Designing a minibinder for a Ponticaulis transcriptional regulator

The target is a transcriptional regulator from Ponticaulis, possibly just one domain of it.

Target sequence: MTSVDKYTIELEKTLKGFSALAQDTRLRTFCLLMKAGPDGLPAGKIANTLDVTPNKLTAHLNVLTDADLLNVERQGRNMIYSVNRDEIATLMRRFTENCCEGAPECAGELVSEA

Starting binder: PSWAELERALRRAVEELARLEREGASPRAIAERIMAIDALFLAMFYGDSPAGRRIARRNRRAHRRVLERLRRA

Modelled complex:
Amino acid sequence: MTSVDKYTIELEKTLKGFSALAQDTRLRTFCLLMKAGPDGLPAGKIANTLDVTPNKLTAHLNVLTDADLLNVERQGRNMIYSVNRDEIATLMRRFTENCCEGAPECAGELVSEA
Amino acid sequence: PSWAELERALRRAVEELARLEREGASPRAIAERIMAIDALFLAMFYGDSPAGRRIARRNRRAHRRVLERLRRA
């Protein structure tokens, strides 16, 4: 397996991570949660803000959560969603580190701080 | 840029990435779009801050090396 083949495999993994954002409702949800910060938002607030039905939003939240782009935490009766900043950093680092073979100047400081 | 401008740019970049994937675009073209998305995430997480600018400069250096390796593919 050549270094190009290994890079192509890592690129596909990164692409699959970001493909979950290639839908209008999912992108709007992700951006809303990025703006909300680490505390996140409950599903009802997301649905109301985006003017989408709860059932439709739940399906999209599941896609985003299954892609590890969101964290979900139960707080009482509410499910609180937030952006998984560590996974975003991992997706970005996976791409640059594999192509740079771990060289320190290529290992970027990513957005994984809370 | 405003949050709205960043959100629109992110939408365009993600849509273009999906299109490039469907069309079987070269690894270089896909990498360039991923790099644009990375820059948008940095702007959204850090704004125009000294920390964000330092990370962006370091990432641009790493991205240049990635594109150089892909040029030979």

Nothing here was measured: all structures and binding effects are computational predictions.

The first variant swaps I to F at binder position 37 and Y to T at 46. Both sit on the second helix, against target F18 and V111 respectively. The complex is predicted to be far looser than with the starting design, which remains the running best. No reliable binding pose emerges, so crowding by F37 and loss of the tyrosine ring are both only possible causes.

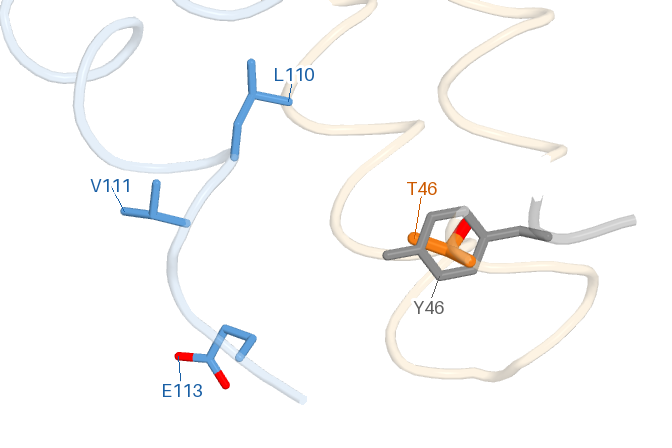
Y to T at 46 near target L110, V111 and E113, with the old side chain gray, the new orange and target residues blue. Dashes in these pictures mark polar contacts in a single prediction; the text goes by what most predictions agree on, which may be fewer bonds.

Next come I to Q at 30, which touches target L11, and V to T at 66, which meets target Y7, F95 and C99. With these present, the binder's hold is expected to loosen. Q30 only grazes target L15, and T66 loses target F95. Both swaps put polar groups against greasy surface, a likely cost.

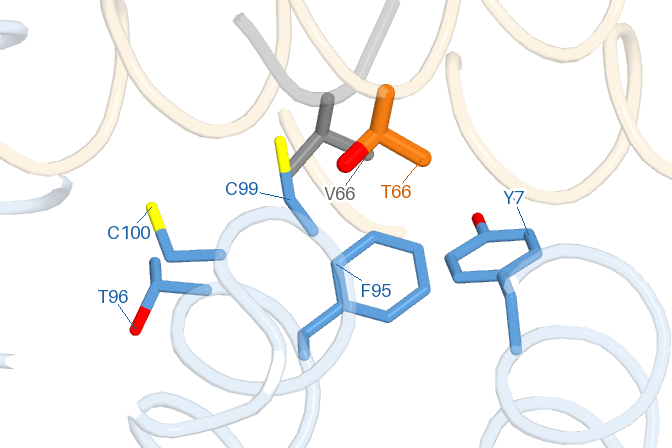
V to T at 66, with target Y7, F95 and C99.

On the first helix, a variant swaps R to N at 11 and E to K at 21. R11 forms a salt bridge with target D24 and lies along target L27, while E21 touches target L15. Together, the swaps appear to strongly disfavor predicted binding. The model finds no convincing pose. Asparagine cannot make that salt bridge, though the charge reversal at 21 could also matter.

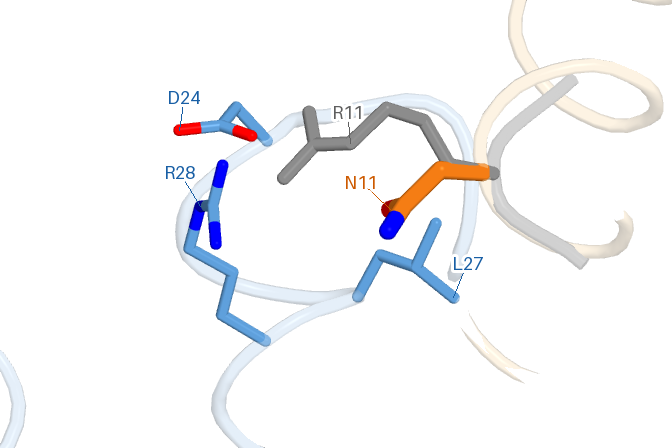
R to N at 11, with target D24, L27 and R28.

A to N at 18 and A to D at 62 replace alanines that brush target A22 and touch target C106, respectively. This variant is predicted to be sharply affinity-lowering. Its placement is uncertain, but either polar group might be costly to bury.

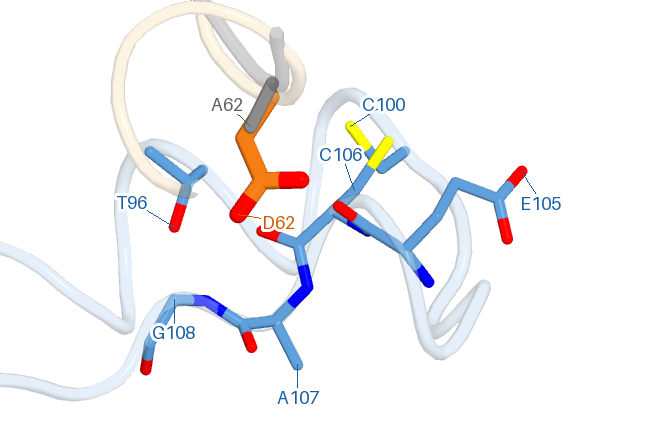
A to D at 62, laid onto the earlier design's pose, with target T96, E105 and C106.

F to Y at 41 comes with Y to I at 46, the neighbor of target V111. F41 nestles among target F18, F30, M34, I88 and M92. In the model, it would seem that these swaps leave affinity much lower. No dependable pose results. A hydroxyl may fit poorly in that oily pocket, although position 46 also loses its ring.

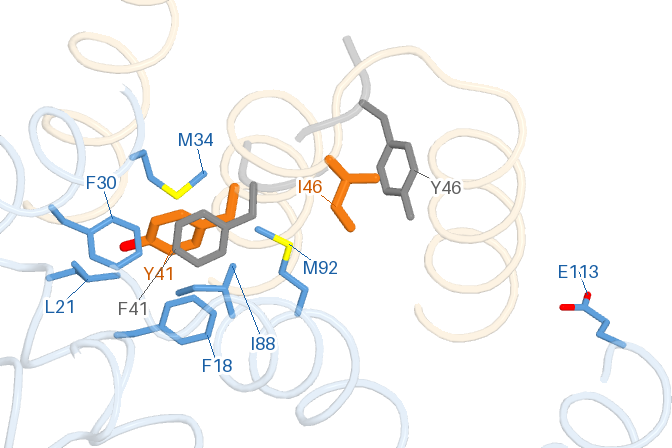
F to Y at 41 and Y to I at 46, with target F18, F30, M34 and I88.

Another variant takes R to W at 11, the partner of target D24, and A to M at 31, which faces target F95. The predicted complex is far looser than with the running best. Again the pose is unresolved. The salt bridge is no longer possible, and either larger side chain could crowd the interface.

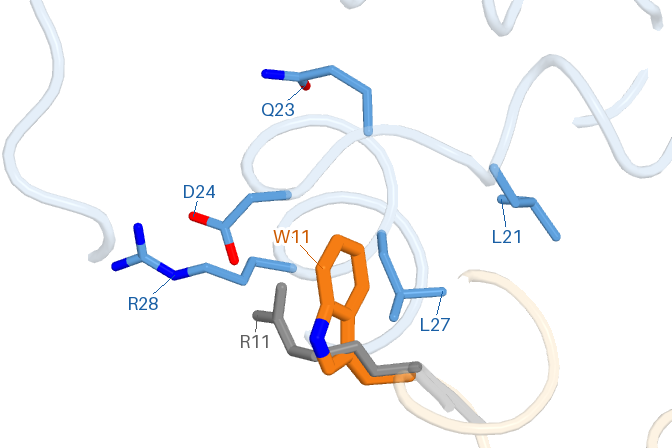
R to W at 11, with target D24, L27 and R28.

D to E at 38 and M to A at 44 alter residues touching target M92 and M34, respectively. Given both swaps, the binder's hold is expected to loosen greatly. The model cannot settle on a placement. Glutamate may push a charge further into nonpolar surface, while alanine gives up most of methionine's reach.

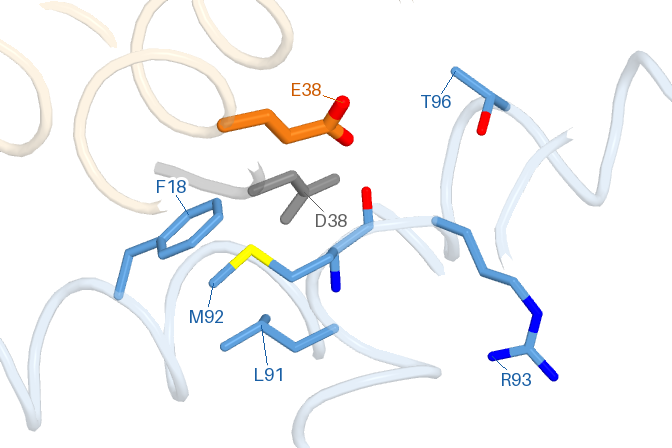
D to E at 38, with target F18, L91 and M92.

Now F goes to M at 45 and R to A at 69. F45 touches target M34, R85, I88 and V111, while R69 touches target C99 and pairs with target E101. The combination appears to favor binding in the model and becomes the running best. M45 keeps target M34 and R85, A69 makes no steady contact, and binder F41 picks up target L21. Flexible methionine may let the helix settle better, but neither swap is tested alone.

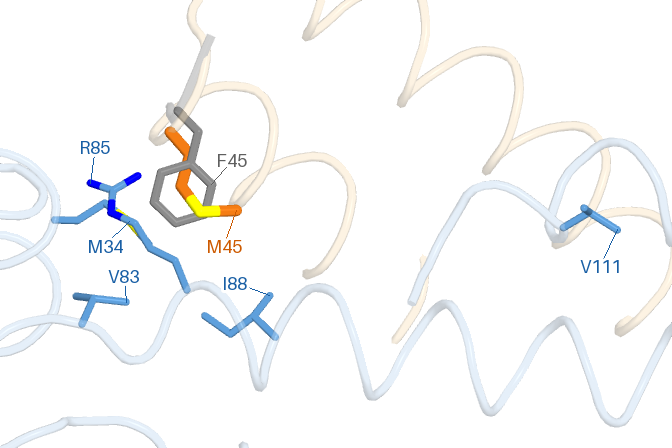
F to M at 45, with target M34, R85 and I88.

Building on that, a variant swaps A to M at 18, which skims target A22, and D to H at 38, beside target M92. It is predicted to be strongly affinity-enhancing, and both swaps carry forward. M18 rests against target S19 and A22. H38 hydrogen-bonds to the backbone of target I88 and touches target L91 and M92. The gain plausibly comes from filling space at 18, replacing a poorly placed charge with a hydrogen bond at 38, or both.

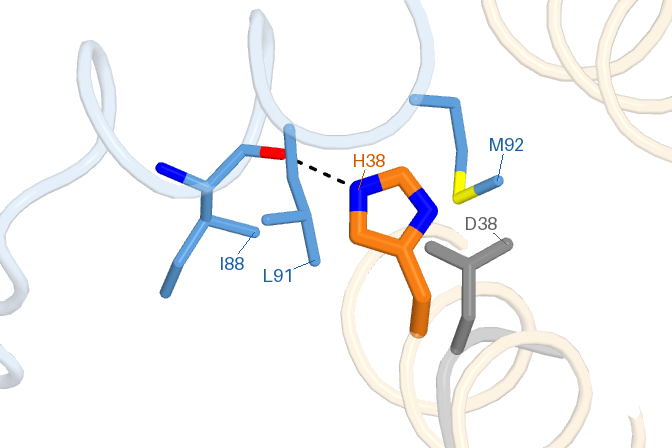
D to H at 38, with target I88, L91 and M92.

I to H at 34 is paired with R to F at 64. I34 lies against target L11, T14 and F95, while R64 has no steady partner. These swaps would seem to leave predicted affinity much lower. H34 trades target F95 for L15 and F18, and F64 stays off the target. A polar ring probably suits this hydrophobic patch poorly, however much it touches.

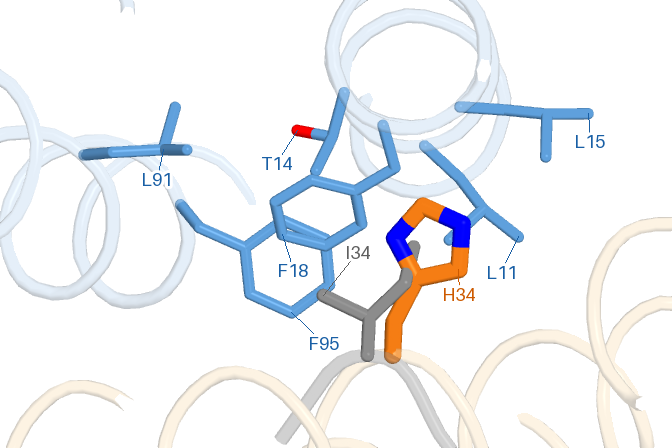
I to H at 34, with target L11, T14, L15, F18 and F95.

The next swaps are F to L at 41, in the pocket of target F18, L21, F30, M34 and I88, and A back to R at 69, currently without a steady contact. The modelled complex is about as tight as with the running best, which stays. L41 keeps the pocket apart from target L21. R69 touches target Y7 and forms a salt bridge with target E105. The effects may be small or may cancel.

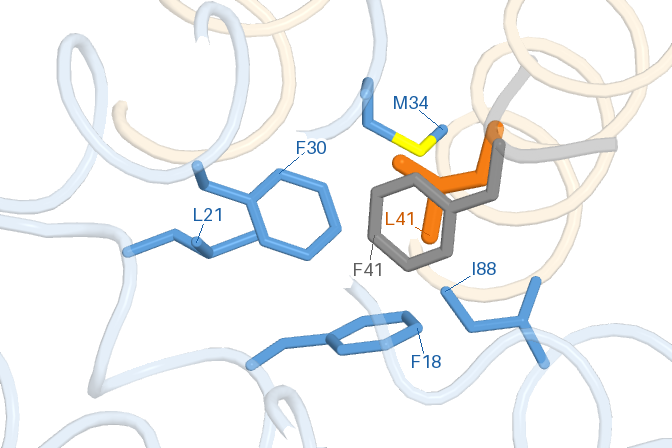
F to L at 41, with target F18, L21, F30, M34 and I88.

M to T at 45 changes a residue spanning target M34, R85 and I88, and R to A at 61 changes one with no steady contact. With these in place, the predicted hold loosens. T45 hydrogen-bonds to target R85 but loses target M34 and I88, while A61 stays clear. The bond probably does not repay the lost packing.

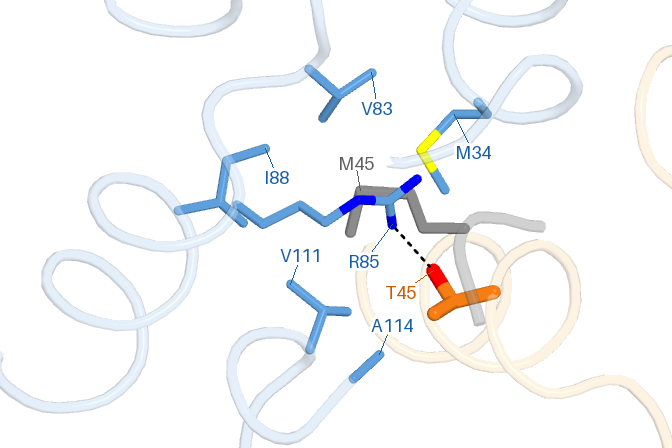
M to T at 45, with target M34, R85 and I88.

Then come Y to W at 46, which now just skims target R85 and A89, and L to I at 70, against target Y7. The pair appears to disfavor predicted binding. W46 reaches target M92 and I70 keeps target Y7, while binder I34 loses target L11 and binder H63 loses target M92. This reshuffling offers no clear explanation.

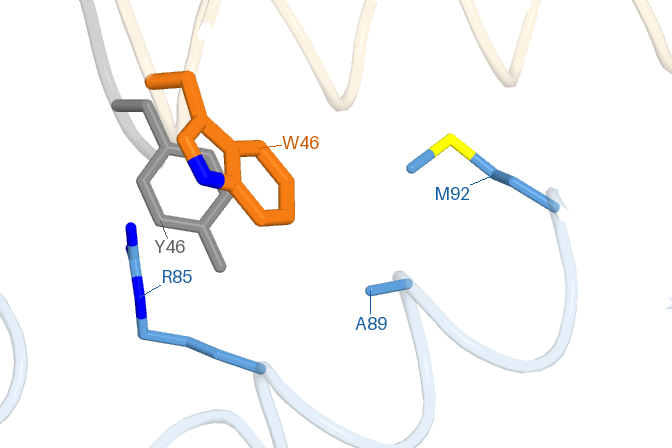
Y to W at 46, with target R85, A89 and M92.

M to H at 45 revisits the site by target M34, R85 and I88, alongside R to K at 65, which grazes target T96, C100, C106 and E109. The variant is computed to be affinity-lowering. H45 hydrogen-bonds to target R85, and K65 pairs with target E105. As with threonine, position 45 loses target M34 and I88, suggesting that nonpolar reach matters more here than new polar bonds.

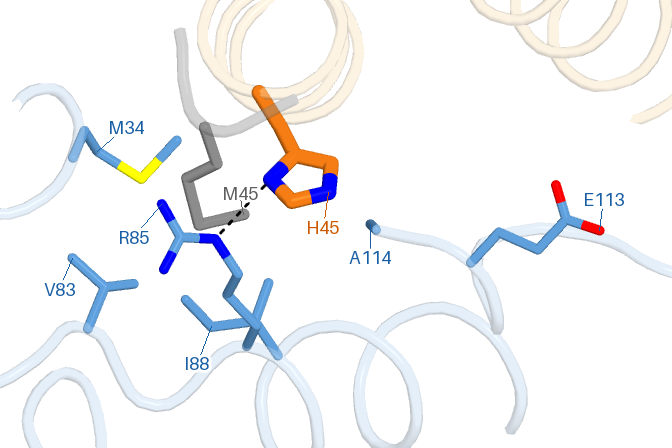
M to H at 45, with target M34, R85 and I88.

L to A at 17 alters a contact with target L15 and F18, and I to Y at 34 one with target L11, T14 and F95. It would seem from the model that affinity ends up far lower. No trustworthy pose appears. Alanine could leave a gap, and tyrosine, like histidine, may be the wrong shape and too polar for 34.

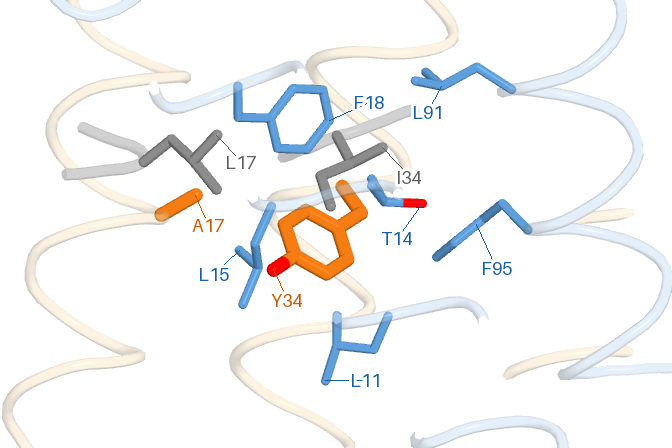
I to Y at 34 and L to A at 17, with target L11, L15, F18 and F95.

F to L at 41 returns to the pocket around target F18 and F30, now with A to K at 43, which has no steady target contact. The complex is predicted to be tighter, making this the running best. L41 touches target F18, F30, M34 and I88, and binder M45 gains a backbone hydrogen bond with target R85. K43 stays off the target. Since L41 with R69 was neutral, the accompanying swap seems to matter, but the contacts do not show why.

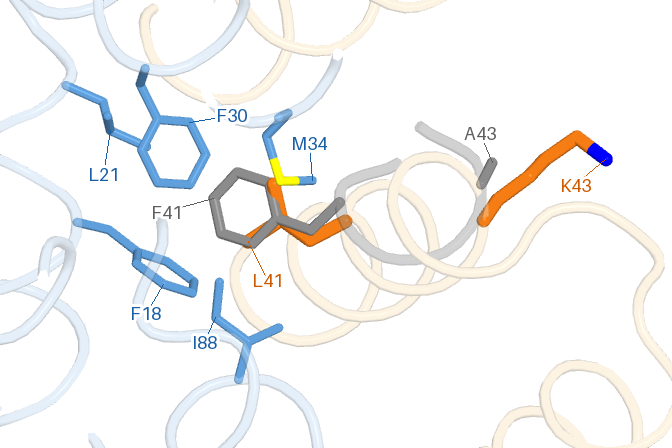
F to L at 41, with target F18, F30, M34 and I88.

R to H at 11, the partner of target D24 and L27, comes with A to L at 69, which now touches target Y7. Provided both are present, the hold is expected to loosen. L69 keeps target Y7, and H11 keeps target L27 but loses the salt bridge. Every variant replacing R11 has fared worse, which points to that charge pair, though each carried another swap.

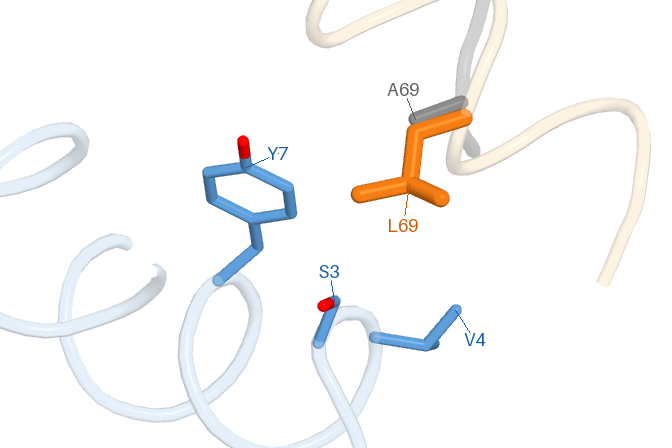
A to L at 69, with target S3, V4 and Y7.

W to Y at 3 changes a ring against target M34 and K35, and L to Q at 41 changes the residue among target F18, F30, M34 and I88. Taken together, they appear to disfavor binding in the model. Y3 hydrogen-bonds to the backbone of target C31 and K35. Q41 keeps leucine's neighbors, but binder H38 and M45 lose their hydrogen bonds. Burying an amide in that pocket is a plausible cost.

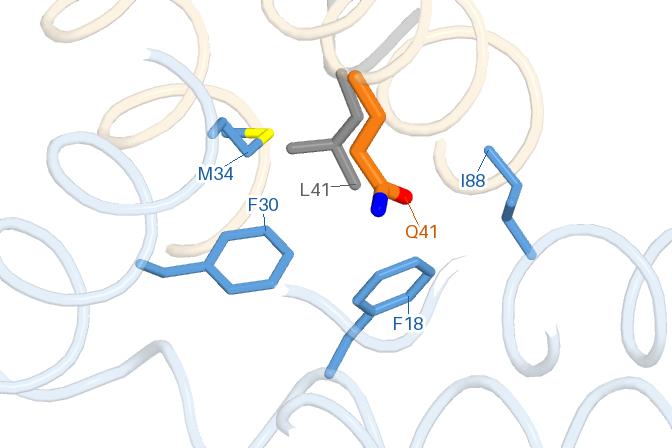
L to Q at 41, with target F18, F30, M34 and I88.

H to Y at 38 is joined by M to I at 45. H38 bonds to the backbone of target I88 and touches target L91, while M45 spans target M34, R85 and I88. The variant is predicted to be strongly affinity-lowering. Y38 lies against target F18, L91, M92 and F95, I45 loses target I88, and both positions lose their hydrogen bonds. The longer ring and branched isoleucine may each disturb the helix's seating.

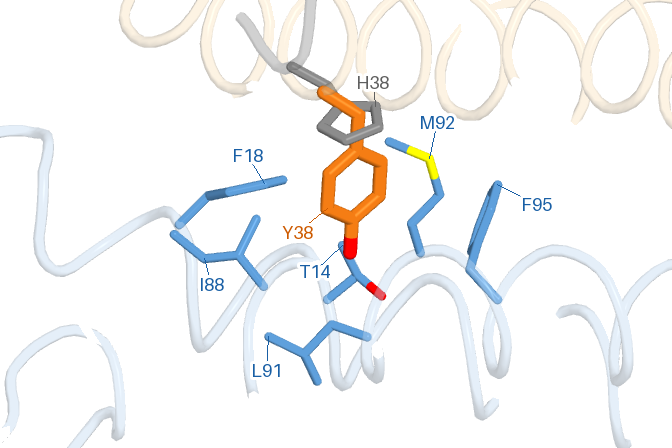
H to Y at 38, with target F18, I88, L91, M92 and F95.

The overall best carries A to M at 18, D to H at 38, F to L at 41, A to K at 43, F to M at 45 and R to A at 69. It is predicted to bind far better than the starting design, with a confidently modelled interface.

Final binder: PSWAELERALRRAVEELMRLEREGASPRAIAERIMAIHALLLKMMYGDSPAGRRIARRNRRAHRRVLEALRRA

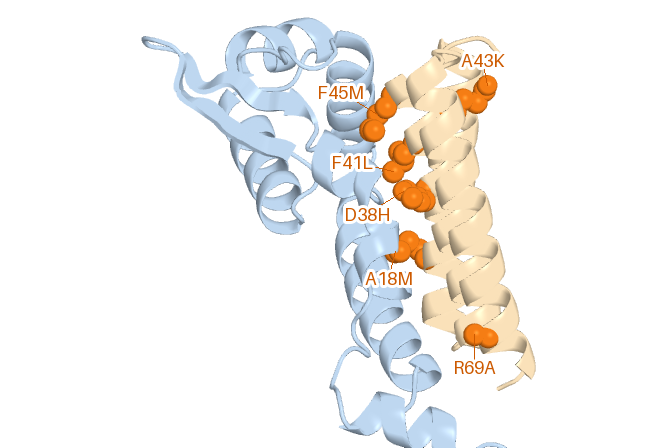
The final complex, with the target pale blue, the binder pale orange and side chains changed from the start as orange spheres.

The predictions favor a largely hydrophobic interface with well-placed polar anchors, though paired swaps make each preference an inference. On the binder's second helix, they favor isoleucine at 34 against target L11, L15 and F18, and leucine or phenylalanine at 41 among target F18, F30, M34 and I88. Flexible methionine suits 45, reaching target M34 and I88, and histidine suits 38, bonding to the backbone of target I88. On the first helix, they favor arginine at 11 for target D24, leucine at 17 against target L15 and F18, and methionine at 18 over target S19 and A22. Binder V66 and L70 supply nonpolar cover for target Y7.

The predictions argue against polar side chains at binder positions 30, 34, 41, 45 and 66, against glutamate or tyrosine at 38, and against giving up R11. Extra hydrogen bonds or salt bridges do not reliably help when nonpolar packing is lost with them.